How does an antibody grip a surface crowded with carboxylates, which repel one another and are costly to take out of water? That is the problem at this site on an archaeal methylated-DNA--[protein]-cysteine S-methyltransferase, where acidic side chains lie among prolines, other nonpolar residues and a few bases. All structures and outcomes here are computed, with no measured affinities behind them.

Target: MNKYPGDNCNTMMDKSEVKTEEDIRRFLADRTEFEKDVYLATYRIPEGKVSTYGRIAKKIGRPNAYRAVGNTLHKNPLHPVVPCHRVVKNDGSFGGDEKRAAERRKQVEDEDVPISNGKVQLCDDILWPSDE

Starting antibody Fv: VH: QLQLQESGPGLVKPSETLTLTCTVSGGSVSSSYYKWVWIRQPPGKGLEWIGHIYLLVPTDYNPSLKSRVTVSVDTSKNQFSLKLNSVAATDTALYYCARRDYISSDSYRVIWGQGTLVTVSS VL: QSALTQPASVSGSPGQSITISCTGTSSNILWLLFVSWYQQHPGKAPELMIYKANKRPSGVSDRFSGSKSGNTASLTISGLQAEDEADYYCSSRDAKLGYVFGGGTKLTVL

Computed backbone of the complex, before any changes:
Amino acid sequence: MNKYPGDNCNTMMDKSEVKTEEDIRRFLADRTEFEKDVYLATYRIPEGKVSTYGRIAKKIGRPNAYRAVGNTLHKNPLHPVVPCHRVVKNDGSFGGDEKRAAERRKQVEDEDVPISNGKVQLCDDILWPSDE
Amino acid sequence: QLQLQESGPGLVKPSETLTLTCTVSGGSVSSSYYKWVWIRQPPGKGLEWIGHIYLLVPTDYNPSLKSRVTVSVDTSKNQFSLKLNSVAATDTALYYCARRDYISSDSYRVIWGQGTLVTVSS
Amino acid sequence: QSALTQPASVSGSPGQSITISCTGTSSNILWLLFVSWYQQHPGKAPELMIYKANKRPSGVSDRFSGSKSGNTASLTISGLQAEDEADYYCSSRDAKLGYVFGGGTKLTVL
Repeated sequence: MNKYPGDNCNTMMDKSEVKTEEDIRRFLADRTEFEKDVYLATYRIPEGKVSTYGRIAKKIGRPNAYRAVGNTLHKNPLHPVVPCHRVVKNDGSFGGDEKRAAERRKQVEDEDVPISNGKVQLCDDILWPSDE
Repeated sequence: QLQLQESGPGLVKPSETLTLTCTVSGGSVSSSYYKWVWIRQPPGKGLEWIGHIYLLVPTDYNPSLKSRVTVSVDTSKNQFSLKLNSVAATDTALYYCARRDYISSDSYRVIWGQGTLVTVSS
Repeated sequence: QSALTQPASVSGSPGQSITISCTGTSSNILWLLFVSWYQQHPGKAPELMIYKANKRPSGVSDRFSGSKSGNTASLTISGLQAEDEADYYCSSRDAKLGYVFGGGTKLTVL
């Protein structure tokens, strides 16, 4: 319904074929520029690091849009290629309902990220981008 | 019982591409909870991590090898693989595949294959 | 040069305790909470002895223990036995290098 193959250059890619940044751009060709920017910034978060909704918003040039970043990541169609589990709140806690938050916390912990009292320890070596 | 077995060529010429496959038996490579890892050990030297698959995607690589290395998973064959381009004599090593448990497991294990020696020589 | 520094060798007599150190840098100090220790006998694949700095997997003797203080992780083997003669490697994540192994320590039982 909201997916529209109006661009003949936009192939109907299967999700399992999406592996690279170029594949992500093709798969998401019909999304808004804001949404694509959020997913691509999230794609770049390395394993073993995390970002915050605010850092993603700043990275894409929209520093006040942290709620919209959160809404966009909630609808992420490309997990885990776009690793939305690596995006946390400013206090290191995991957003969303309790079941999904627990899943993402486990995935981040399994990437050897220190977690204490349900929160990621946010320090320069863990945060991405590191020079914010 | 989970077992991992490396397979591939024992001898590769310089500048060619090395491809190794790890066959998983007694378990499934489709489990997204594990890390599926490649490690190597040059003769008489220490262990060197190459890269791994987590959540069924390649998520991390050794920076010194990143430009030449690809790891991948083939769920239909229950295998994961290593491809190393443009090999040189310094790539001669014993190559291991391994499965690393998720860190929060109550019974954390790392399961290694037995290793396969790859010699790069003219 | 590895980001995790181990002594090249240590030795001890049967029944003694020995300690092998693994010293990180500023780029991996946080991840020493997740340090693993591996034992490797000649011709064999490595075997996990310690994970998360101080935990033993099932089947590993309680003679093996791990600890961490500051930027150094330690593996201690008490009641040293001839079969403990092997190479020992520490491993952890590094902020820049991904996963790293220490250079290895050869343990000789005299």

Numbering is sequential along each chain. Antibody residues are marked heavy-chain or light-chain, and unmarked numbered residues belong to the target. Each trial is made from, and compared with, the best design so far.

What happens with heavy-chain Arg100 to Lys and heavy-chain Tyr102 to Ile?

Prediction: Computed binding is about the same, and the starting design stays. The arginine forms a salt bridge with target Asp112, whereas lysine finds no lasting partner. Isoleucine rests against Asp110, as the tyrosine does. The contacts do not explain why losing the bridge leaves the pair neutral.

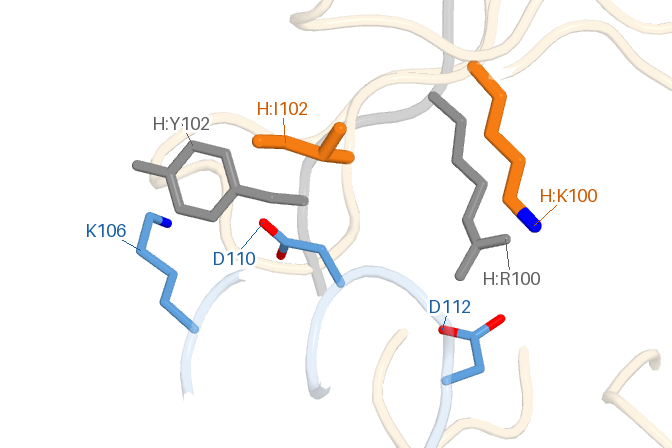
Heavy-chain Arg100 to Lys and Tyr102 to Ile, old side chains gray and new ones orange, with target Lys106, Asp110 and Asp112 in blue. Each close-up shows one of several predicted models, with close polar atoms joined by dashes; the text counts only contacts that most of the models share.

What does heavy-chain Tyr33 to Asp do?

Prediction: Computed binding goes up, and the edit is carried forward. Tyrosine only grazes target Lys106, while aspartate forms a salt bridge with it. Even on an acidic surface, a negative charge can apparently help when it faces a base.

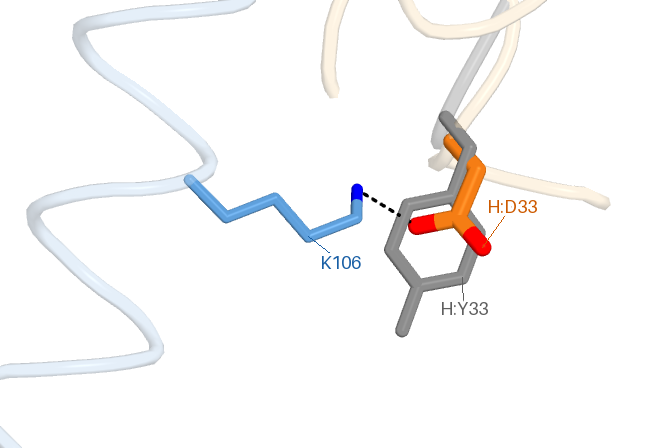
Heavy-chain Tyr33 to Asp beside target Lys106.

How do heavy-chain Asp33 to Thr and heavy-chain Tyr54 to Trp fare together?

Prediction: They bring a large predicted loss and are dropped. Beforehand, the aspartate pairs with Lys106, and the tyrosine lies against Asp110 and Glu111, hydrogen bonding to Asp110 and the Gln107 backbone. The variant cannot be placed reliably on the target. Lost charge and added bulk could both contribute.

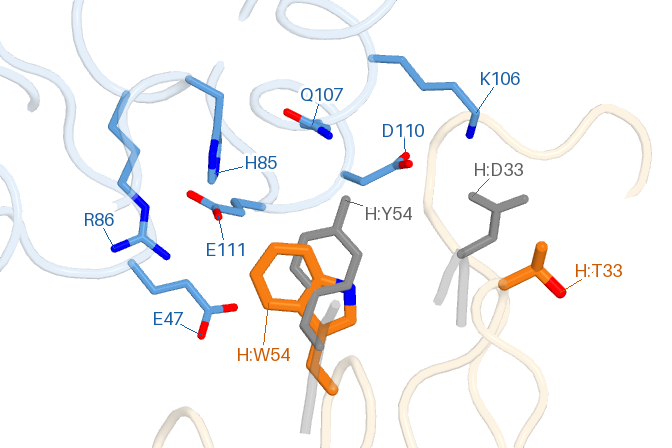
Heavy-chain Asp33 to Thr and Tyr54 to Trp, with target Lys106, Gln107, Asp110 and Glu111.

What about heavy-chain Leu55 to Tyr with light-chain Phe34 to Val?

Prediction: The calculation disfavors the pair, so neither is kept. Tyrosine retains the leucine's contact with Pro80. The phenylalanine covers Asp112, Val113 and Pro114, but valine reaches only Asp112. Nearby contacts rearrange, with light-chain Trp31 releasing Asp112. The cost cannot be assigned to either edit alone.

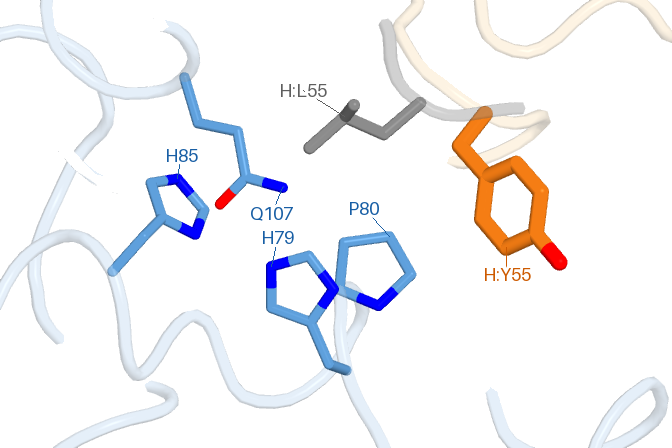
Heavy-chain Leu55 to Tyr near target His79, Pro80, His85 and Gln107.

What follows from heavy-chain Arg100 to Asn and heavy-chain Ile103 to Asn?

Prediction: Computed binding goes down sharply, and both are discarded. Neither asparagine holds on to the target. Gone are the arginine's bridge to Asp112, the isoleucine's packing against Glu109 and its backbone hydrogen bond to Asp110. Light-chain Trp31 also loses contacts, suggesting that the disturbance spreads.

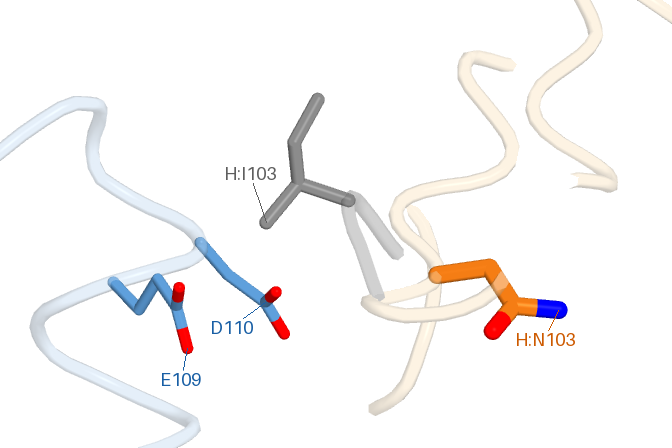
Heavy-chain Ile103 to Asn beside target Glu109 and Asp110.

What is the effect of heavy-chain Lys35 to Glu?

Prediction: The predicted effect is strongly negative, so lysine stays. It bridges to Glu47 and hydrogen bonds to the Asp110 backbone. The variant yields no trustworthy bound structure, but placing another carboxylate among these acids probably turns attraction into repulsion.

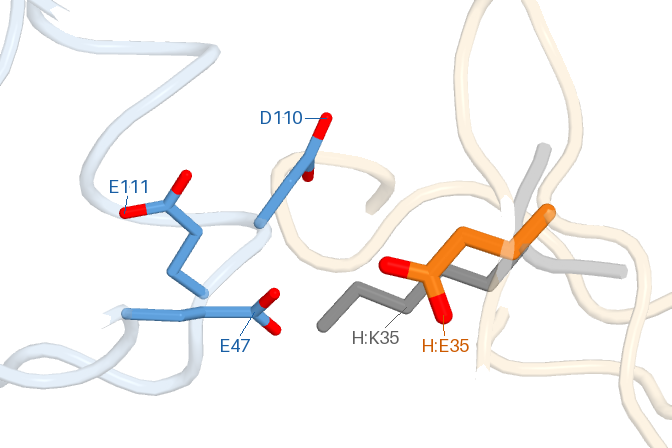
Heavy-chain Lys35 to Glu, laid onto the earlier design's pose, with target Glu47, Asp110 and Glu111.

How does heavy-chain Tyr54 to Leu compare?

Prediction: It is a predicted loss and is not retained. Leucine merely brushes Glu47, giving up the tyrosine's hydrogen bonds to Gln107 and Asp110 and its packing against Asp110 and Glu111. Nonpolar character alone seems insufficient here.

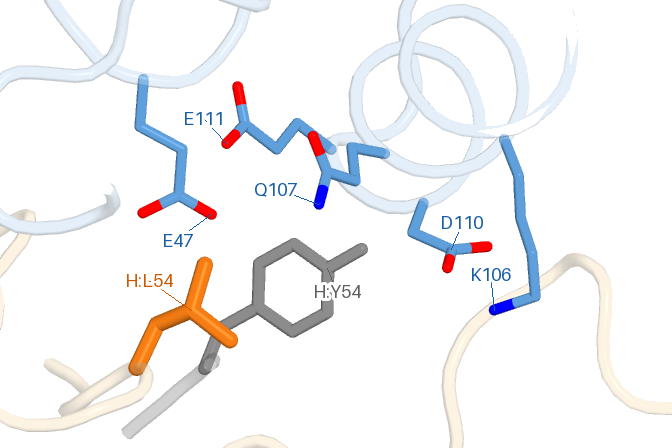
Heavy-chain Tyr54 to Leu among target Glu47, Gln107, Asp110 and Glu111.

How does heavy-chain Tyr54 to Ser fare?

Prediction: Serine is heavily disfavored by the calculation, and tyrosine remains. The modelled complex is too uncertain to show new contacts. Serine keeps a hydroxyl but probably cannot reach Gln107 or Asp110, and it has no ring to lay against the helix.

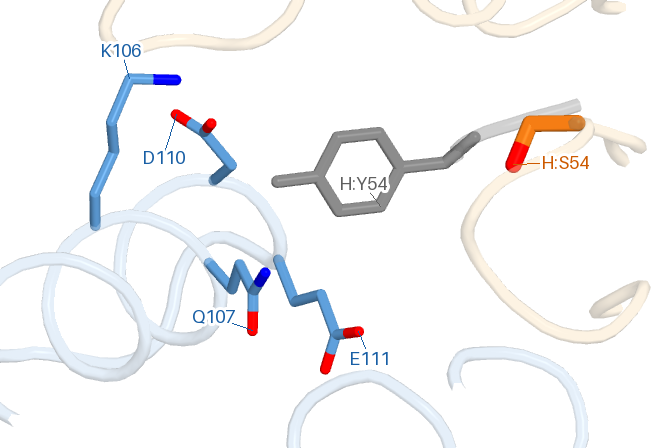
Heavy-chain Tyr54 to Ser with target Lys106, Gln107, Asp110 and Glu111.

What comes of heavy-chain Leu55 to Ile plus heavy-chain Arg100 to Ser?

Prediction: Computed binding goes down, leaving the best design so far unchanged. The leucine's contact with Pro80 and the arginine's bridge to Asp112 both disappear, and neither replacement engages the target steadily. Either loss could matter.

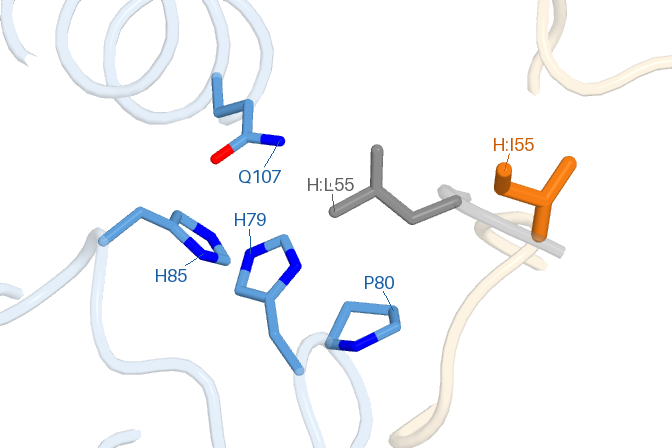
Heavy-chain Leu55 to Ile near target His79, Pro80, His85 and Gln107.

What do heavy-chain Tyr102 to Ser and light-chain Tyr99 to Arg do?

Prediction: The pair gives a predicted gain, and both are carried forward. Serine hydrogen bonds to Asp110, replacing a ring that leans on Lys106 and Asp110. Arginine turns a hydrogen bond with Asp112 into a salt bridge. Meanwhile, heavy-chain Lys35 switches its bridge from Glu47 to Asp110, and heavy-chain Tyr54 loses its bond to Gln107. Both new side chains plausibly suit carboxylates, though their contributions cannot be separated.

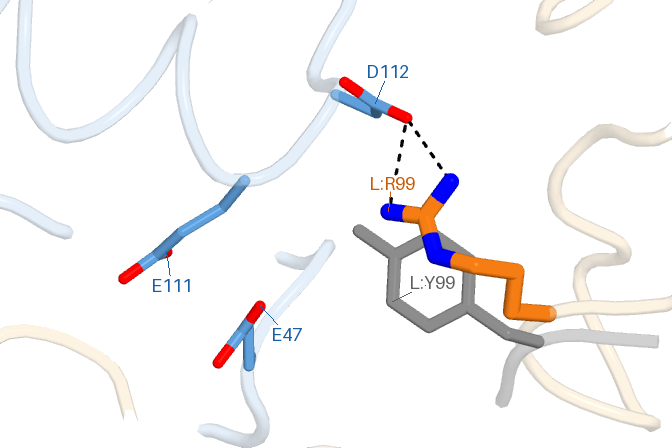
Light-chain Tyr99 to Arg with target Glu47, Glu111 and Asp112.

What about heavy-chain Leu55 to Pro with heavy-chain Ser104 to Gly?

Prediction: A large predicted loss rules the pair out. Proline still meets Pro80 but lacks the leucine's contact with Gln107. The serine skims Lys106 and Asp110, and glycine only the latter. Such modest changes hardly explain the size of the drop. Altered loop shape might, since proline restricts a backbone and glycine loosens it.

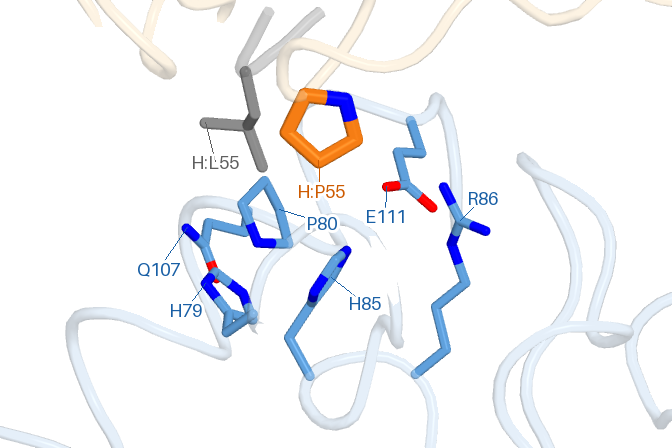
Heavy-chain Leu55 to Pro near target Pro80, His85 and Gln107.

What happens with heavy-chain Pro58 to His and light-chain Phe34 to Val?

Prediction: The calculation favors the pair, and both join the best design so far. Where proline has no stable contact, histidine hydrogen bonds to the Pro80 backbone and nestles against Pro80, Val81 and Pro83. Valine surrenders most of the phenylalanine's packing, while heavy-chain Lys35 now bridges to Glu47 and Asp112 instead of Asp110. The new histidine contacts may offset the lost packing, but neither edit is tested alone.

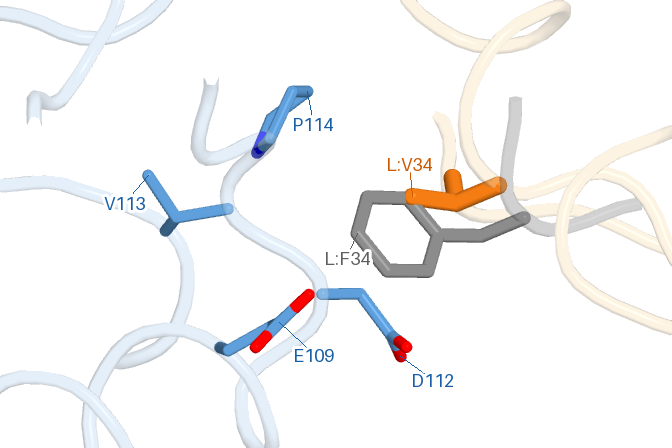
Light-chain Phe34 to Val with target Glu109, Asp112, Val113 and Pro114.

How do heavy-chain His58 to Arg and light-chain Arg99 to Tyr compare?

Prediction: The predicted effect is roughly neutral, and neither is adopted. The new arginine keeps the histidine's packing partners and bonds to the backbones of Tyr43 and Val81, but approaches the like charge of Arg86. Tyrosine returns the Asp112 salt bridge to a hydrogen bond. Opposing effects may cancel.

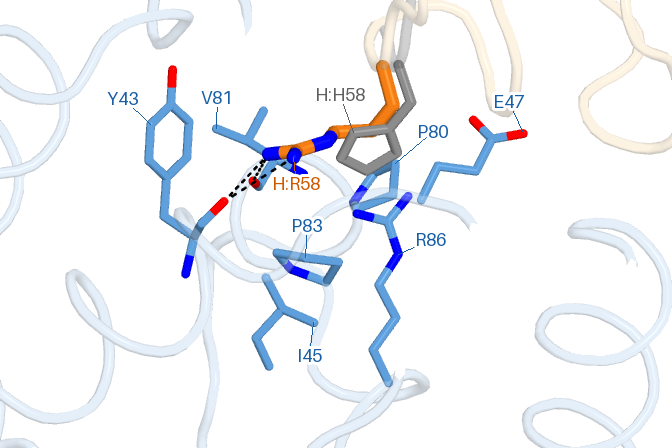
Heavy-chain His58 to Arg among target Tyr43, Pro80, Val81, Pro83 and Arg86.

What does light-chain Leu30 to Ile do?

Prediction: Computed binding holds about level, so leucine stays. Both isomers sit against Cys123 and Ile126, suggesting that this nonpolar patch accepts either branching pattern.

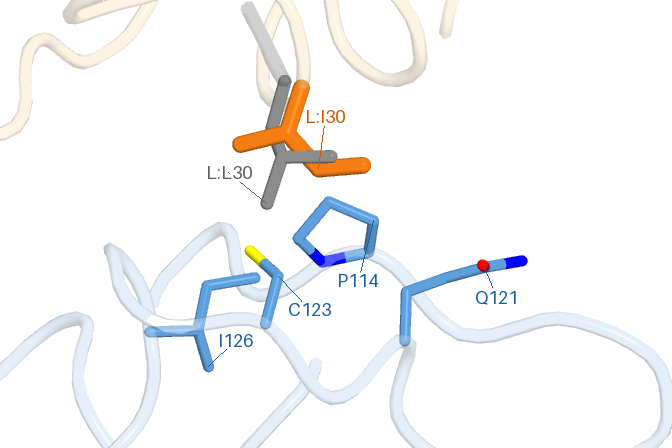
Light-chain Leu30 to Ile beside target Cys123 and Ile126.

What is the effect of light-chain Leu33 to Glu?

Prediction: There is no clear predicted change, and the edit is left out. Glutamate keeps little of the leucine's contact with Pro114, but light-chain Trp31 gains contacts with Asp112 and Pro114, which may compensate.

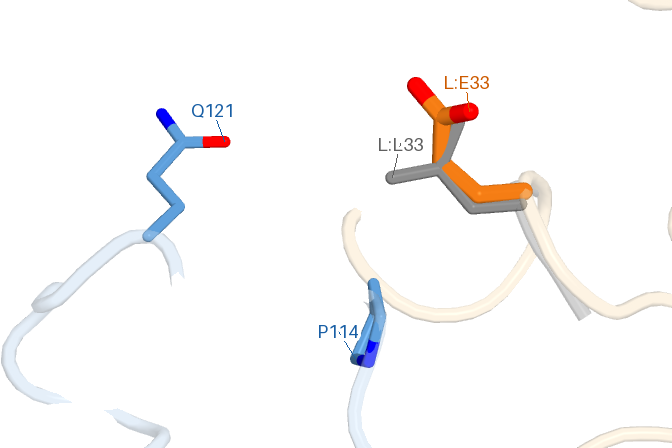
Light-chain Leu33 to Glu near target Pro114 and Gln121.

Which design ranks best overall?

It combines heavy-chain Tyr33 to Asp, Pro58 to His and Tyr102 to Ser with light-chain Phe34 to Val and Tyr99 to Arg. Its predicted binding is far better than the starting design's, and its interface is modelled with confidence.

Final design: VH: QLQLQESGPGLVKPSETLTLTCTVSGGSVSSSDYKWVWIRQPPGKGLEWIGHIYLLVHTDYNPSLKSRVTVSVDTSKNQFSLKLNSVAATDTALYYCARRDSISSDSYRVIWGQGTLVTVSS VL: QSALTQPASVSGSPGQSITISCTGTSSNILWLLVVSWYQQHPGKAPELMIYKANKRPSGVSDRFSGSKSGNTASLTISGLQAEDEADYYCSSRDAKLGRVFGGGTKLTVL

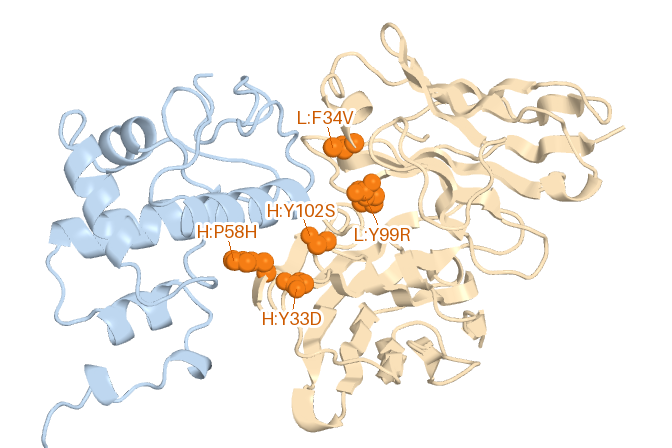
The final complex, with the target pale blue, the antibody pale orange and side chains that differ from the start as orange spheres.

What does this target want from a binder?

The predictions favor positive charges and hydrogen bond donors facing the acids. Heavy-chain Lys35, heavy-chain Arg100 and light-chain Arg99 converge on Asp112, with the lysine also reaching Glu47, and light-chain Lys52 pairs with Glu109. Asp110 accepts bonds from the hydroxyls of heavy-chain Tyr54 and Ser102 and the backbone of heavy-chain Ile103. An acid is favored at heavy-chain position 33, opposite Lys106.

Around this polar center, the preferred design packs heavy-chain Leu55, Val57 and His58 against the Pro80 loop, and a branched nonpolar side chain at light-chain position 30 against Cys123 and Ile126.

The calculations argue against an acid at heavy-chain position 35 and against shrinking heavy-chain Tyr54. Less certainly, because the evidence comes from paired edits, they discourage replacing heavy-chain Leu55 or putting short polar side chains at heavy-chain positions 100 and 103.